# Nanobody mutations at the surface of an Actinomycetes sugar transferase

The surface that this nanobody covers on its target, a sugar transferase from Actinomycetes, spans a helix rich in alanine, the end of another helix, and a glycine-rich loop with charged residues on either side. All structures and outcomes described here are computational predictions, and none comes from an assay.

Target sequence, possibly a single domain: MRAPATRVAVVTVVRGRTDHLARQRRVLAAGPPVGHVVVGMGEDPVTDGEGPPTRVLTVPAPGPLPLAAARNAGAVAALADGATLLVFLDVDCLPGDDLVDGYRHAAARRPDALLCGPVTYLPAGVLPEQDLHRHTDPHPARPAPADGTLVAEPRRELFWSLSFAVTADAWRTGGGFCEDYAGYGGEDTDFALSCGLDLVWVGGAHAYHQHHPPARTDPARIAEIVGNARLFHTRWGWWPMAGWLRELHAAGAVEFDPRRDVLRVG

Starting nanobody: QVQLVESGGGLVQAGGSLRLSCAASGSSFSYKLAGWYRQAPGKQRELVAAIYRSGTAFYADSVKGRFTLSRDNAKNTVYLQMNSLKPEDTAVYYCNVGNGREYWGQGTQVTVSS

Predicted complex (target, then binder):
């Protein structure tokens, strides 16, 4: 019996964002061989044009965007295609030249870990498709270890879902995202806490986040944030996203007082 | 300790049906992800179907429309209804579950005679 080869699938969930997706797919096609699982939320994604070999799914989204369910659907589709390493990239993330191989090498060393590479946020008007390393400016909120190094992170709440990798075995161990979360916030922190995997920063596995204007927070989005925070609090006994909730409180959009265990819209 | 008990395998003629079940025992069972894999002699283990706690299910292309996966969360049991069985479905079928830790069943043989 021969050892199984590493087969990488990139999982991207999407609603709209046709230009972001097209650019991501062109960059992936220029890199190491991967499969691409693209999951449309409430609509079929547009995947015509240049890209890696691609599997398309669509999940229902009659209300808030089902990010957790969409990532879960993409993962099991990738597993059914024989993937041994899953790489999750948000649709606005471009893989650096070394992202895929960096995750593959990290997974060989830490097959039981939740692997996260560093991220650079690209300025407005910067739309690279090659030589992405020329734009590297790692986001200061997350570690960016030296290329080729792995650093364990005991604070699992620092996990970002915008770029991460996990082996097929580790995904099965973790059991996927909690699908009770819908819309914005909480699902990735819950995943990091519940999956039973150590969080590891992967130097050199760099993602480049394409600029988009900041989303304005409307009442429906605030309701999603509050609902997900309440779900998280029920599950874990503390309030997630506290910085964001404090900003919403200061803006008068919510009442948030963790000392009195209070969170409500208004 | 968690123990997975698989049942429902056996010998069946082509076109027939079988229902596999996988029941979990032990103190920590709220599965987030459960599924069935199969391995035929000389082949790699492949995913057949998987189901999340929500009831969302995925099927390999080779079994879509013929197999139905369901779960009873109250009983910690996952079921695979296999209809219109083909000789190509002959394999050992393994239950797999995860929620912070991964568990595999010992496997149950399904043999489909032509």
């Amino acid at each position: 019996m021969r050892a199984p080869a590493t087969r990488v699938a990139v999982v991207t969930v999407v609603r709209g964002r046709t230009d972001h997706l097209a650019r991501q797919r062109r960059v992936l096609a220029a890199g190491p061989p991967v499969g691409h699982v693209v999951v449309g939320m409430g609509e079929d994604p547009v995947t015509d044009g240049e890209g890696p070999p691609t599997r398309v799914l669509t999940v229902p989204a009659p209300g808030p965007l089902p990010l957790a369910a969409a990532r879960n659907a993409g993962a099991v589709a990738a597993l059914a295609d024989g993937a041994t390493l899953l790489v999750f990239l948000d649709v606005d993330c471009l893989p650096g030249d070394d992202l895929v191989d960096g995750y593959r090498h990290a997974a060989a060393r830490r097959p039981d870990a939740l692997l996260c590479g560093p991220v650079t946020y690209l300025p407005a008007g910067v739309l690279p498709e090659q030589d992405l390393h020329r734009h590297t400016d790692p986001h200061p909120a997350r570690p960016a270890p030296a290329d080729g190094t792995l650093v364990a992170e005991p604070r699992r709440e620092l996990f970002w879902s915008l770029s991460f990798a996990v082996t097929a075995d580790a995904w099965r161990t973790g059991g996927g995202f909690c699908e009770d979360y819908a819309g914005y916030g909480g699902e990735d922190t819950d995943f990091a806490l519940s999956c039973g995997l150590d969080l590891v920063w992967v130097g050199g596995a760099h993602a480049y986040h394409q600029h988009h204007p900041p989303a304005r927070t409307d009442p429906a989005r605030i309701a999603e944030i509050v609902g997900n925070a309440r779900l998280f609090h029920t599950r874990w006994g503390w309030w997630p996203m506290a910085g964001w909730l404090r900003e919403l409180h200061a803006a008068g959009a919510v009442e948030f007082d963790p000392r009195r265990d209070v969170l409500r819209v208004g | 300790q968690v123990q997975l008990v698989e049942s429902g395998g056996g010998l069946v003629q082509a076109g027939g049906s079988l229902r596999l079940s996988c029941a979990a025992s032990g103190s920590s069972f709220s599965y987030k992800l459960a599924g069935w894999y199969r391995q035929a002699p000389g082949k790699q283990r492949e995913l057949v179907a998987a189901i999340y706690r929500s009831g969302t299910a995925f099927y390999a292309d080779s079994v879509k429309g013929r197999f139905t996966l369901s779960r009873d969360n109250a009983k910690n049991t996952v079921y695979l209804q296999m209809n219109s069985l083909k000789p190509e479905d002959t394999a050992v079928y393994y239950c797999n579950v995860g929620n912070g830790r991964e568990y595999w069943g010992q496997g149950t043989q399904v043999t489909v005679s032509s």

Residues are numbered sequentially along each chain, without an antibody numbering scheme. Each trial mutates the working design, the best so far, and is compared with it.

## Trial 1

Mutating F to V at position 58, in CDR2, sends computed binding sharply down. The binder's F58 lies against V76, A77 and A80 on the target helix, and the variant cannot be placed reliably. The smaller valine may cover too little of this nonpolar patch in the present setting. The starting sequence remains the working design.

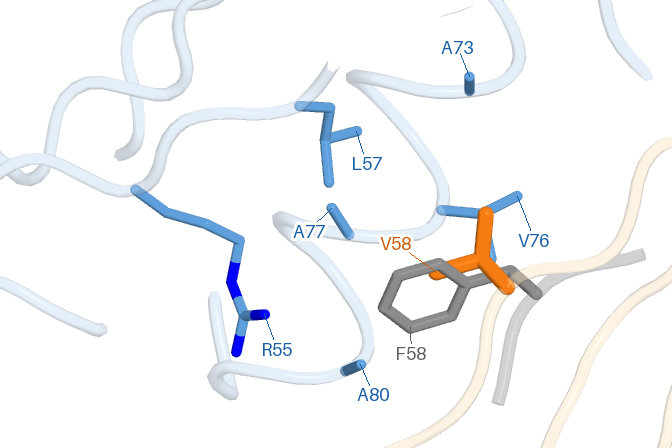
F to V at position 58, with the old side chain in gray, the new one in orange and target residues, including V76, A77 and A80, in blue. Here and below, any dashes link polar atoms that lie close in one sampled model; a bond that most other predictions lack is treated as absent in the text.

## Trial 2

Combining Y to T at position 52, N to D at position 99 and R to Y at position 101 gives a large predicted loss. The binder's Y52 hydrogen-bonds to the backbone of target N72 and rests against N72, V76 and E179. In CDR3, N99 grazes target T173 and G174, while R101 shares a backbone hydrogen bond with T173. With no dependable model of the variant complex, the cause is unclear, and all three mutations are dropped.

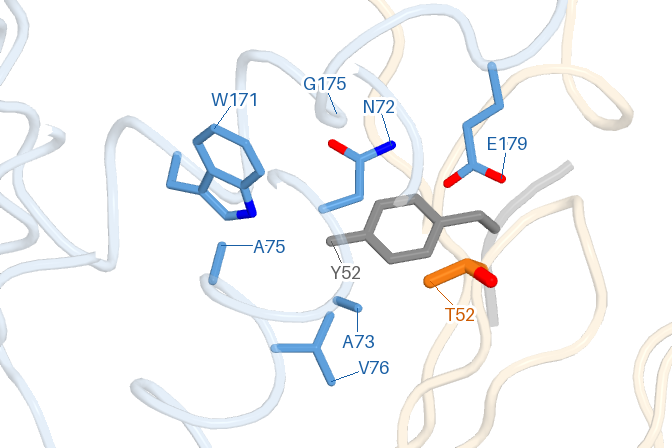
Y to T at position 52, beside target N72, V76, W171 and E179.

## Trial 3

Computed binding falls steeply with K to Y at position 32, N to E at position 96 and E to Q at position 102. The binder's K32, in CDR1, hydrogen-bonds to target S194 and the backbone of G174 and G176. Its E102 forms a salt bridge with target R172, which N96 only brushes. The variant's placement is uncertain. Removing the charges at 32 and 102 could be costly, although neither change is isolated. None is kept.

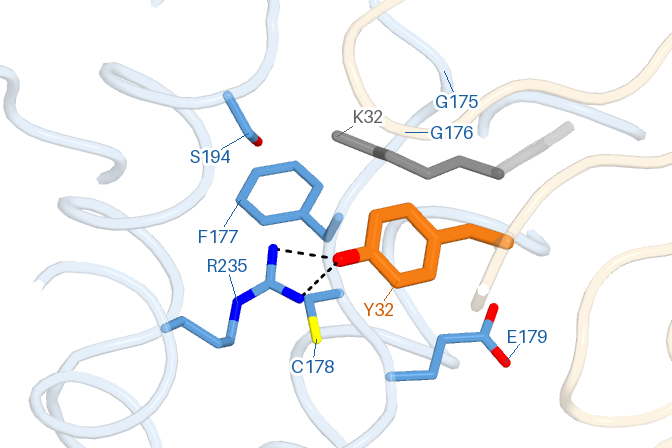
K to Y at position 32, near target G175, G176, S194 and R235.

## Trial 4

A large predicted loss follows T to V at position 56, N to L at position 96 and G to R at position 100. Valine lacks the hydroxyl with which binder T56 can hydrogen-bond to target E179. N96 has little contact to lose, while G100 bonds backbone to backbone with target T173, where arginine may be hard to accommodate. No reliable complex emerges to separate these possibilities, and the working design stands.

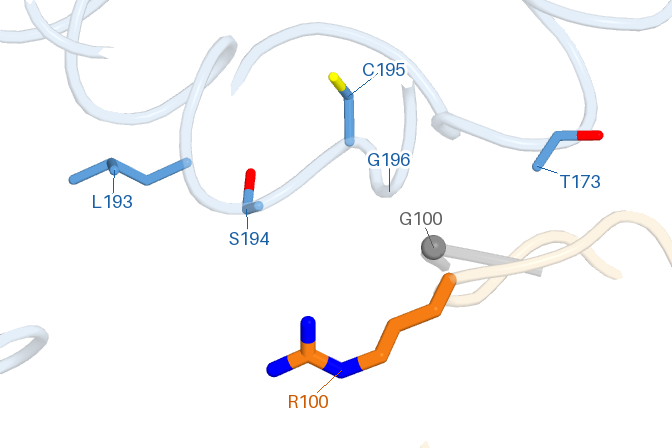
G to R at position 100, overlaid on the earlier design's pose near target T173, S194 and G196.

## Trial 5

With K to T at position 32, F to V at position 58 and G to H at position 100, computed binding goes far down and the binding position is left uncertain. Threonine is probably too short to reach the target loop as K32 does, and histidine adds bulk beside target T173. The valine is already unfavorable alone in this background, so little can be inferred about the other two. The set is discarded.

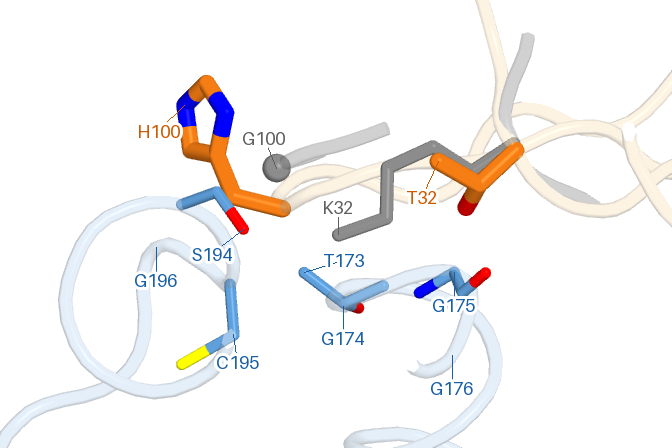
G to H at position 100 and K to T at position 32, overlaid on the earlier pose near target T173, G174, G176 and S194.

## Trial 6

Changing Y to I at position 31, in CDR1, brings a large predicted gain. Neither side chain makes lasting contact with the target. Elsewhere, binder Y52 loses touch with target E179, and binder R101 loses its backbone bond to T173. These contacts do not explain the gain, though an indirect effect on the shape of CDR1 is possible. I31 enters the working design.

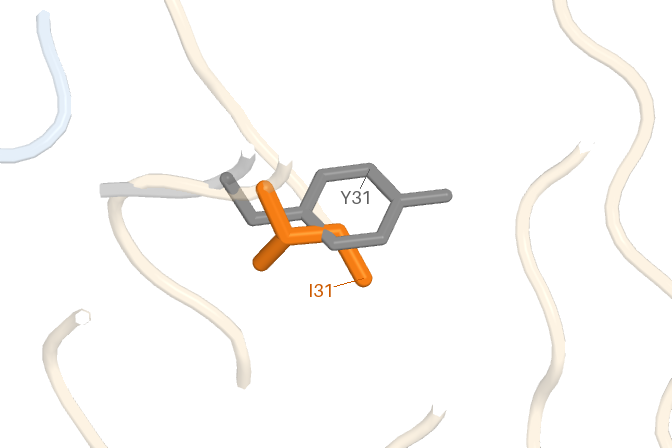
Y to I at position 31, with no target residue near enough to draw.

## Trial 7

Together, K to R at position 32, Y to I at position 52 and G to L at position 98 drive computed binding sharply down. In the working design, K32 holds the target's glycine-rich loop, and Y52 touches target N72, V76 and G175 while hydrogen-bonding to W171 and the N72 backbone. G98, in CDR3, skims target R172 and T173. The variant has no trustworthy placement, so no single mutation can be blamed, and none is retained.

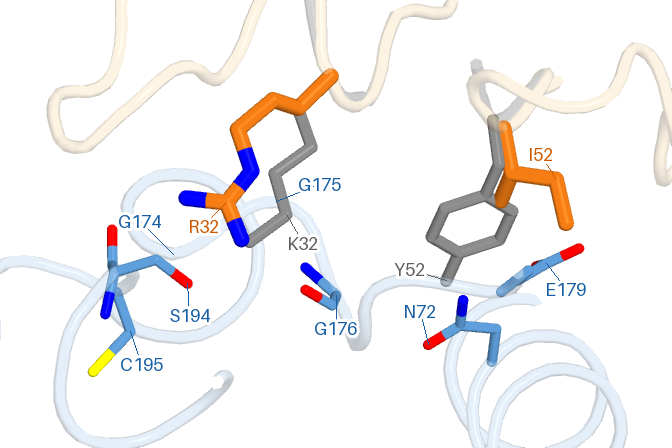
Y to I at position 52 and K to R at position 32, overlaid on the earlier pose near target N72, G174, G176 and E179.

## Trial 8

Computed binding goes up with K to R at position 32, Y to I at position 52 and F to V at position 58. The binder's R32 keeps the hydrogen bonds to the backbone of target G174 and G176, but loses the one to S194 and lies near the like-charged R235. I52 trades tyrosine's hydrogen bonds for close contact with target A69, N72, A73, V76 and E179. V58 still meets V76 and A77 but no longer A80.

Nearby, binder L33 gains contact with target N72, W171 and G176. Binder S54 and T56 lose interactions with E179, and D61 loses its salt bridge to target R55. The smaller side chains at 52 and 58 may let the binder settle differently against the helix. Each mutation has appeared in an unfavorable variant, so the credit belongs to the combination in this background. All three are carried forward.

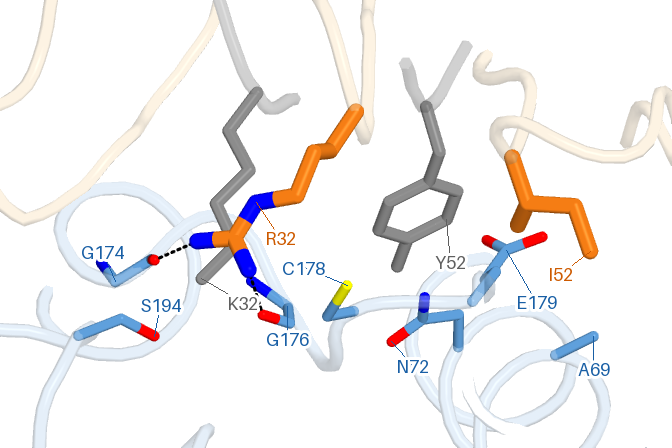
Y to I at position 52 and K to R at position 32, with target A69, N72, G174, G176 and E179.

## Trial 9

On its own, G to L at position 98 produces a predicted loss. Glycine only skirts target residues 172 to 175, whereas leucine presses against W171, R172 and G175, and binder E102 adds contact with R172. However, binder R32 loses its bond to the G174 backbone, and L33 loses contact with G175 and G176. The added bulk seems to disturb CDR1's hold on the target loop, which may also contribute in trial 7. G98 stays.

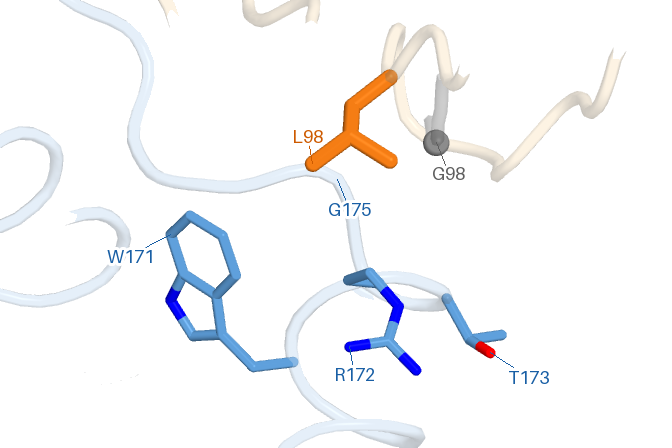
G to L at position 98, beside target W171, R172, T173 and G175.

## Trial 10

Substituting R to A at position 32 causes a large predicted loss. The hydrogen bonds to the backbone of target G174 and G176 disappear, and the binder shifts, leaving alanine against E179. Binder R53 and N99 make new polar contacts with target D180, and N99 also with E179, but L33 leaves W171, G175 and G176. The long, basic side chain appears to anchor the binder by donating to backbone carbonyls, a role that outweighs any repulsion from target R235. R32 is retained.

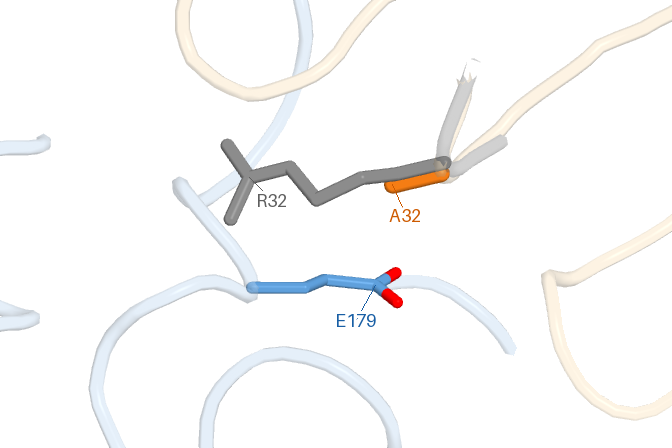
R to A at position 32, with the old binder overlaid on the new pose beside target E179.

## Trial 11

For R to L at position 32, I to T at position 52 and E to Y at position 102, computed binding drops heavily. Leucine cannot donate arginine's hydrogen bonds to the target loop, threonine offers the helix less nonpolar surface, and tyrosine cannot form the salt bridge with target R172. Any of these could matter, as the variant cannot be positioned reliably. The working design is unchanged.

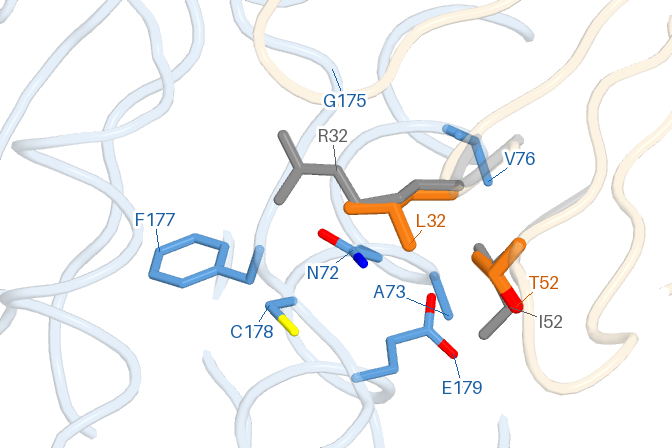
I to T at position 52 and R to L at position 32, overlaid on the earlier pose near target N72, V76, G175 and E179.

## Trial 12

The mutation L to I at position 33, in CDR1, yields a predicted gain. Leucine touches target N72, W171, G175 and G176. Isoleucine keeps N72 and W171 and exchanges the glycines for V76. Branching closer to the backbone may suit this space between helix and loop. I33 joins the working design.

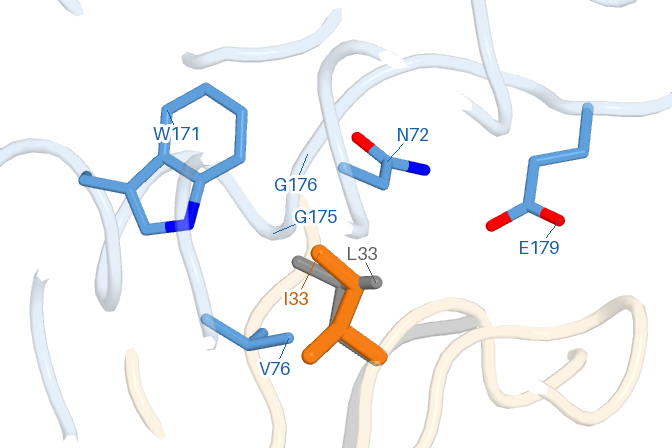
L to I at position 33, among target N72, V76, W171 and G175.

## Trial 13

Computed binding is essentially unchanged by S to I at position 28. Neither residue at this CDR1 position contacts the target steadily, so the added nonpolar surface has no evident partner. Serine is kept.

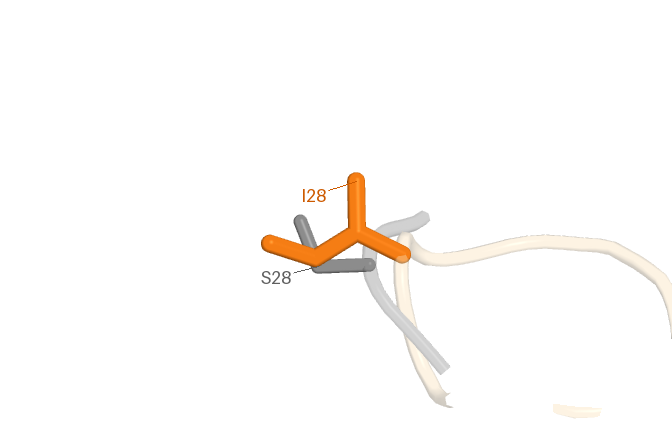
S to I at position 28, with no target residue within drawing range.

## Trial 14

Going from I to V at position 33 leaves computed binding about level. Valine keeps target N72 and gives up V76 and W171, but gains contact and a backbone hydrogen bond with G175. These changes may offset each other. Since both residues branch at the beta carbon, that shape may matter more than the V76 contact. I33 remains.

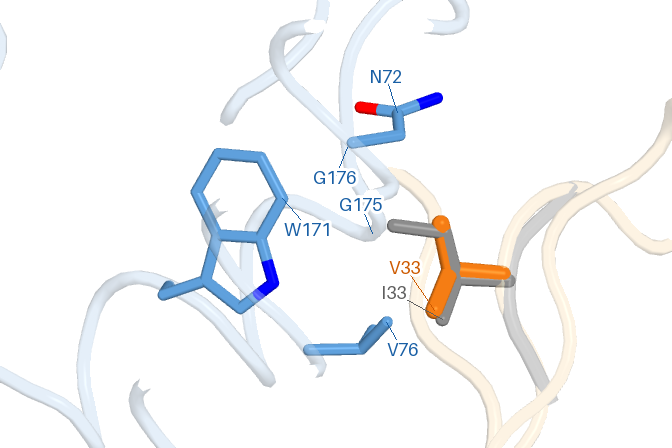
I to V at position 33, near target N72, V76, W171 and G175.

## Trial 15

Mutating G to R at position 98 results in a large predicted loss, with no dependable bound arrangement. Glycine lies just beside target residues 172 to 175. Arginine probably crowds this space, as leucine seems to, and may also be repelled by target R172. The mutation is dropped.

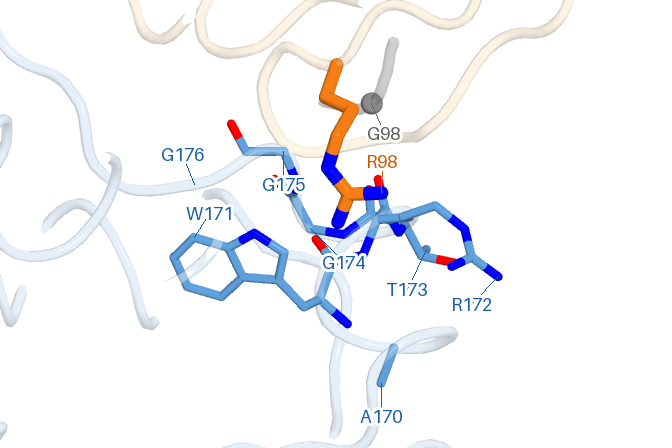
G to R at position 98, overlaid on the earlier pose near target W171, R172, T173 and G175.

## Trial 16

Computed binding goes down with G to L at position 100. Leucine preserves the backbone hydrogen bond to target T173, and binder Y37 gains a bond to R172. However, binder R101 loses its backbone bond to T173, present again in the working design, and I33 loses contact with V76. Glycine may allow a CDR3 conformation that larger residues strain, consistent with the combinations in trials 4 and 5. G100 is kept.

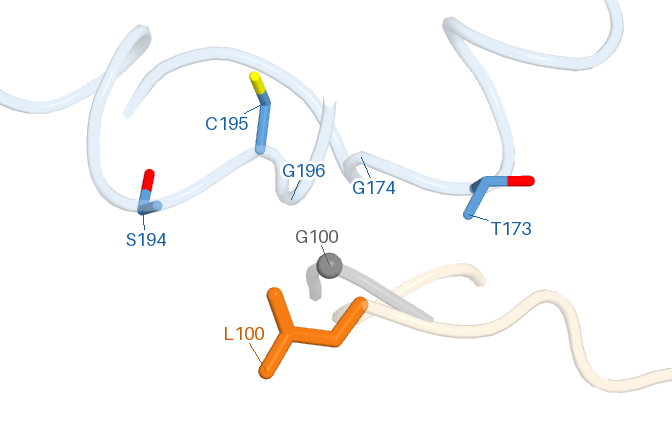
G to L at position 100, near target T173, G174, S194 and G196.

## The best design and what the predictions favor

The best design comes from trial 12. It carries Y to I at position 31, K to R at position 32, L to I at position 33, Y to I at position 52 and F to V at position 58. It shows a large predicted gain over the start, and its interface is modelled with confidence.

Final nanobody: QVQLVESGGGLVQAGGSLRLSCAASGSSFSIRIAGWYRQAPGKQRELVAAIIRSGTAVYADSVKGRFTLSRDNAKNTVYLQMNSLKPEDTAVYYCNVGNGREYWGQGTQVTVSS

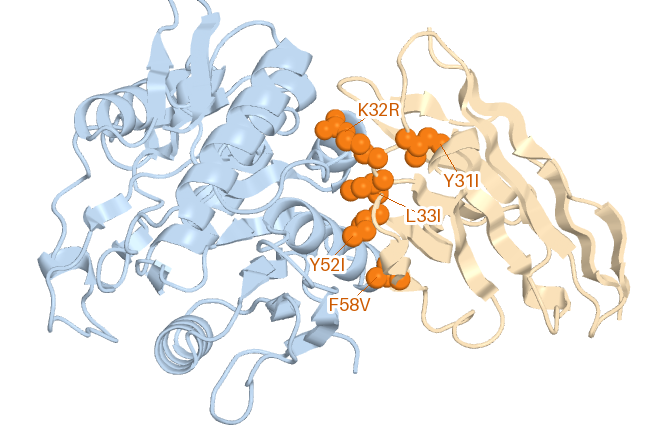
The whole final complex, with the target in pale blue, the binder in pale orange and side chains that differ from the start as orange spheres.

Against the target helix from A69 to A80, the predictions favor nonpolar side chains: isoleucine or valine at binder position 33, and I52 with V58, supported by framework L47 and CDR2 A50. The choices at 52 and 58 succeed only as a set with R32. Isoleucine is also favored over tyrosine at 31, for reasons the contacts do not reveal.

At the glycine-rich loop, the models favor a long, basic hydrogen-bond donor at binder position 32, reaching the backbone of target G174 and G176 and, in the final model, S194. Binder residues 99 to 101 bond through their backbone to target T173, and R53 and S54 engage E179. The acidic E102 pairs with target R172, although its contribution is never tested alone.

The predictions argue against a short or nonpolar residue at 32, against shrinking F58 by itself in the starting design, and against bulky replacements for the glycines at 98 and 100, even when these add contacts.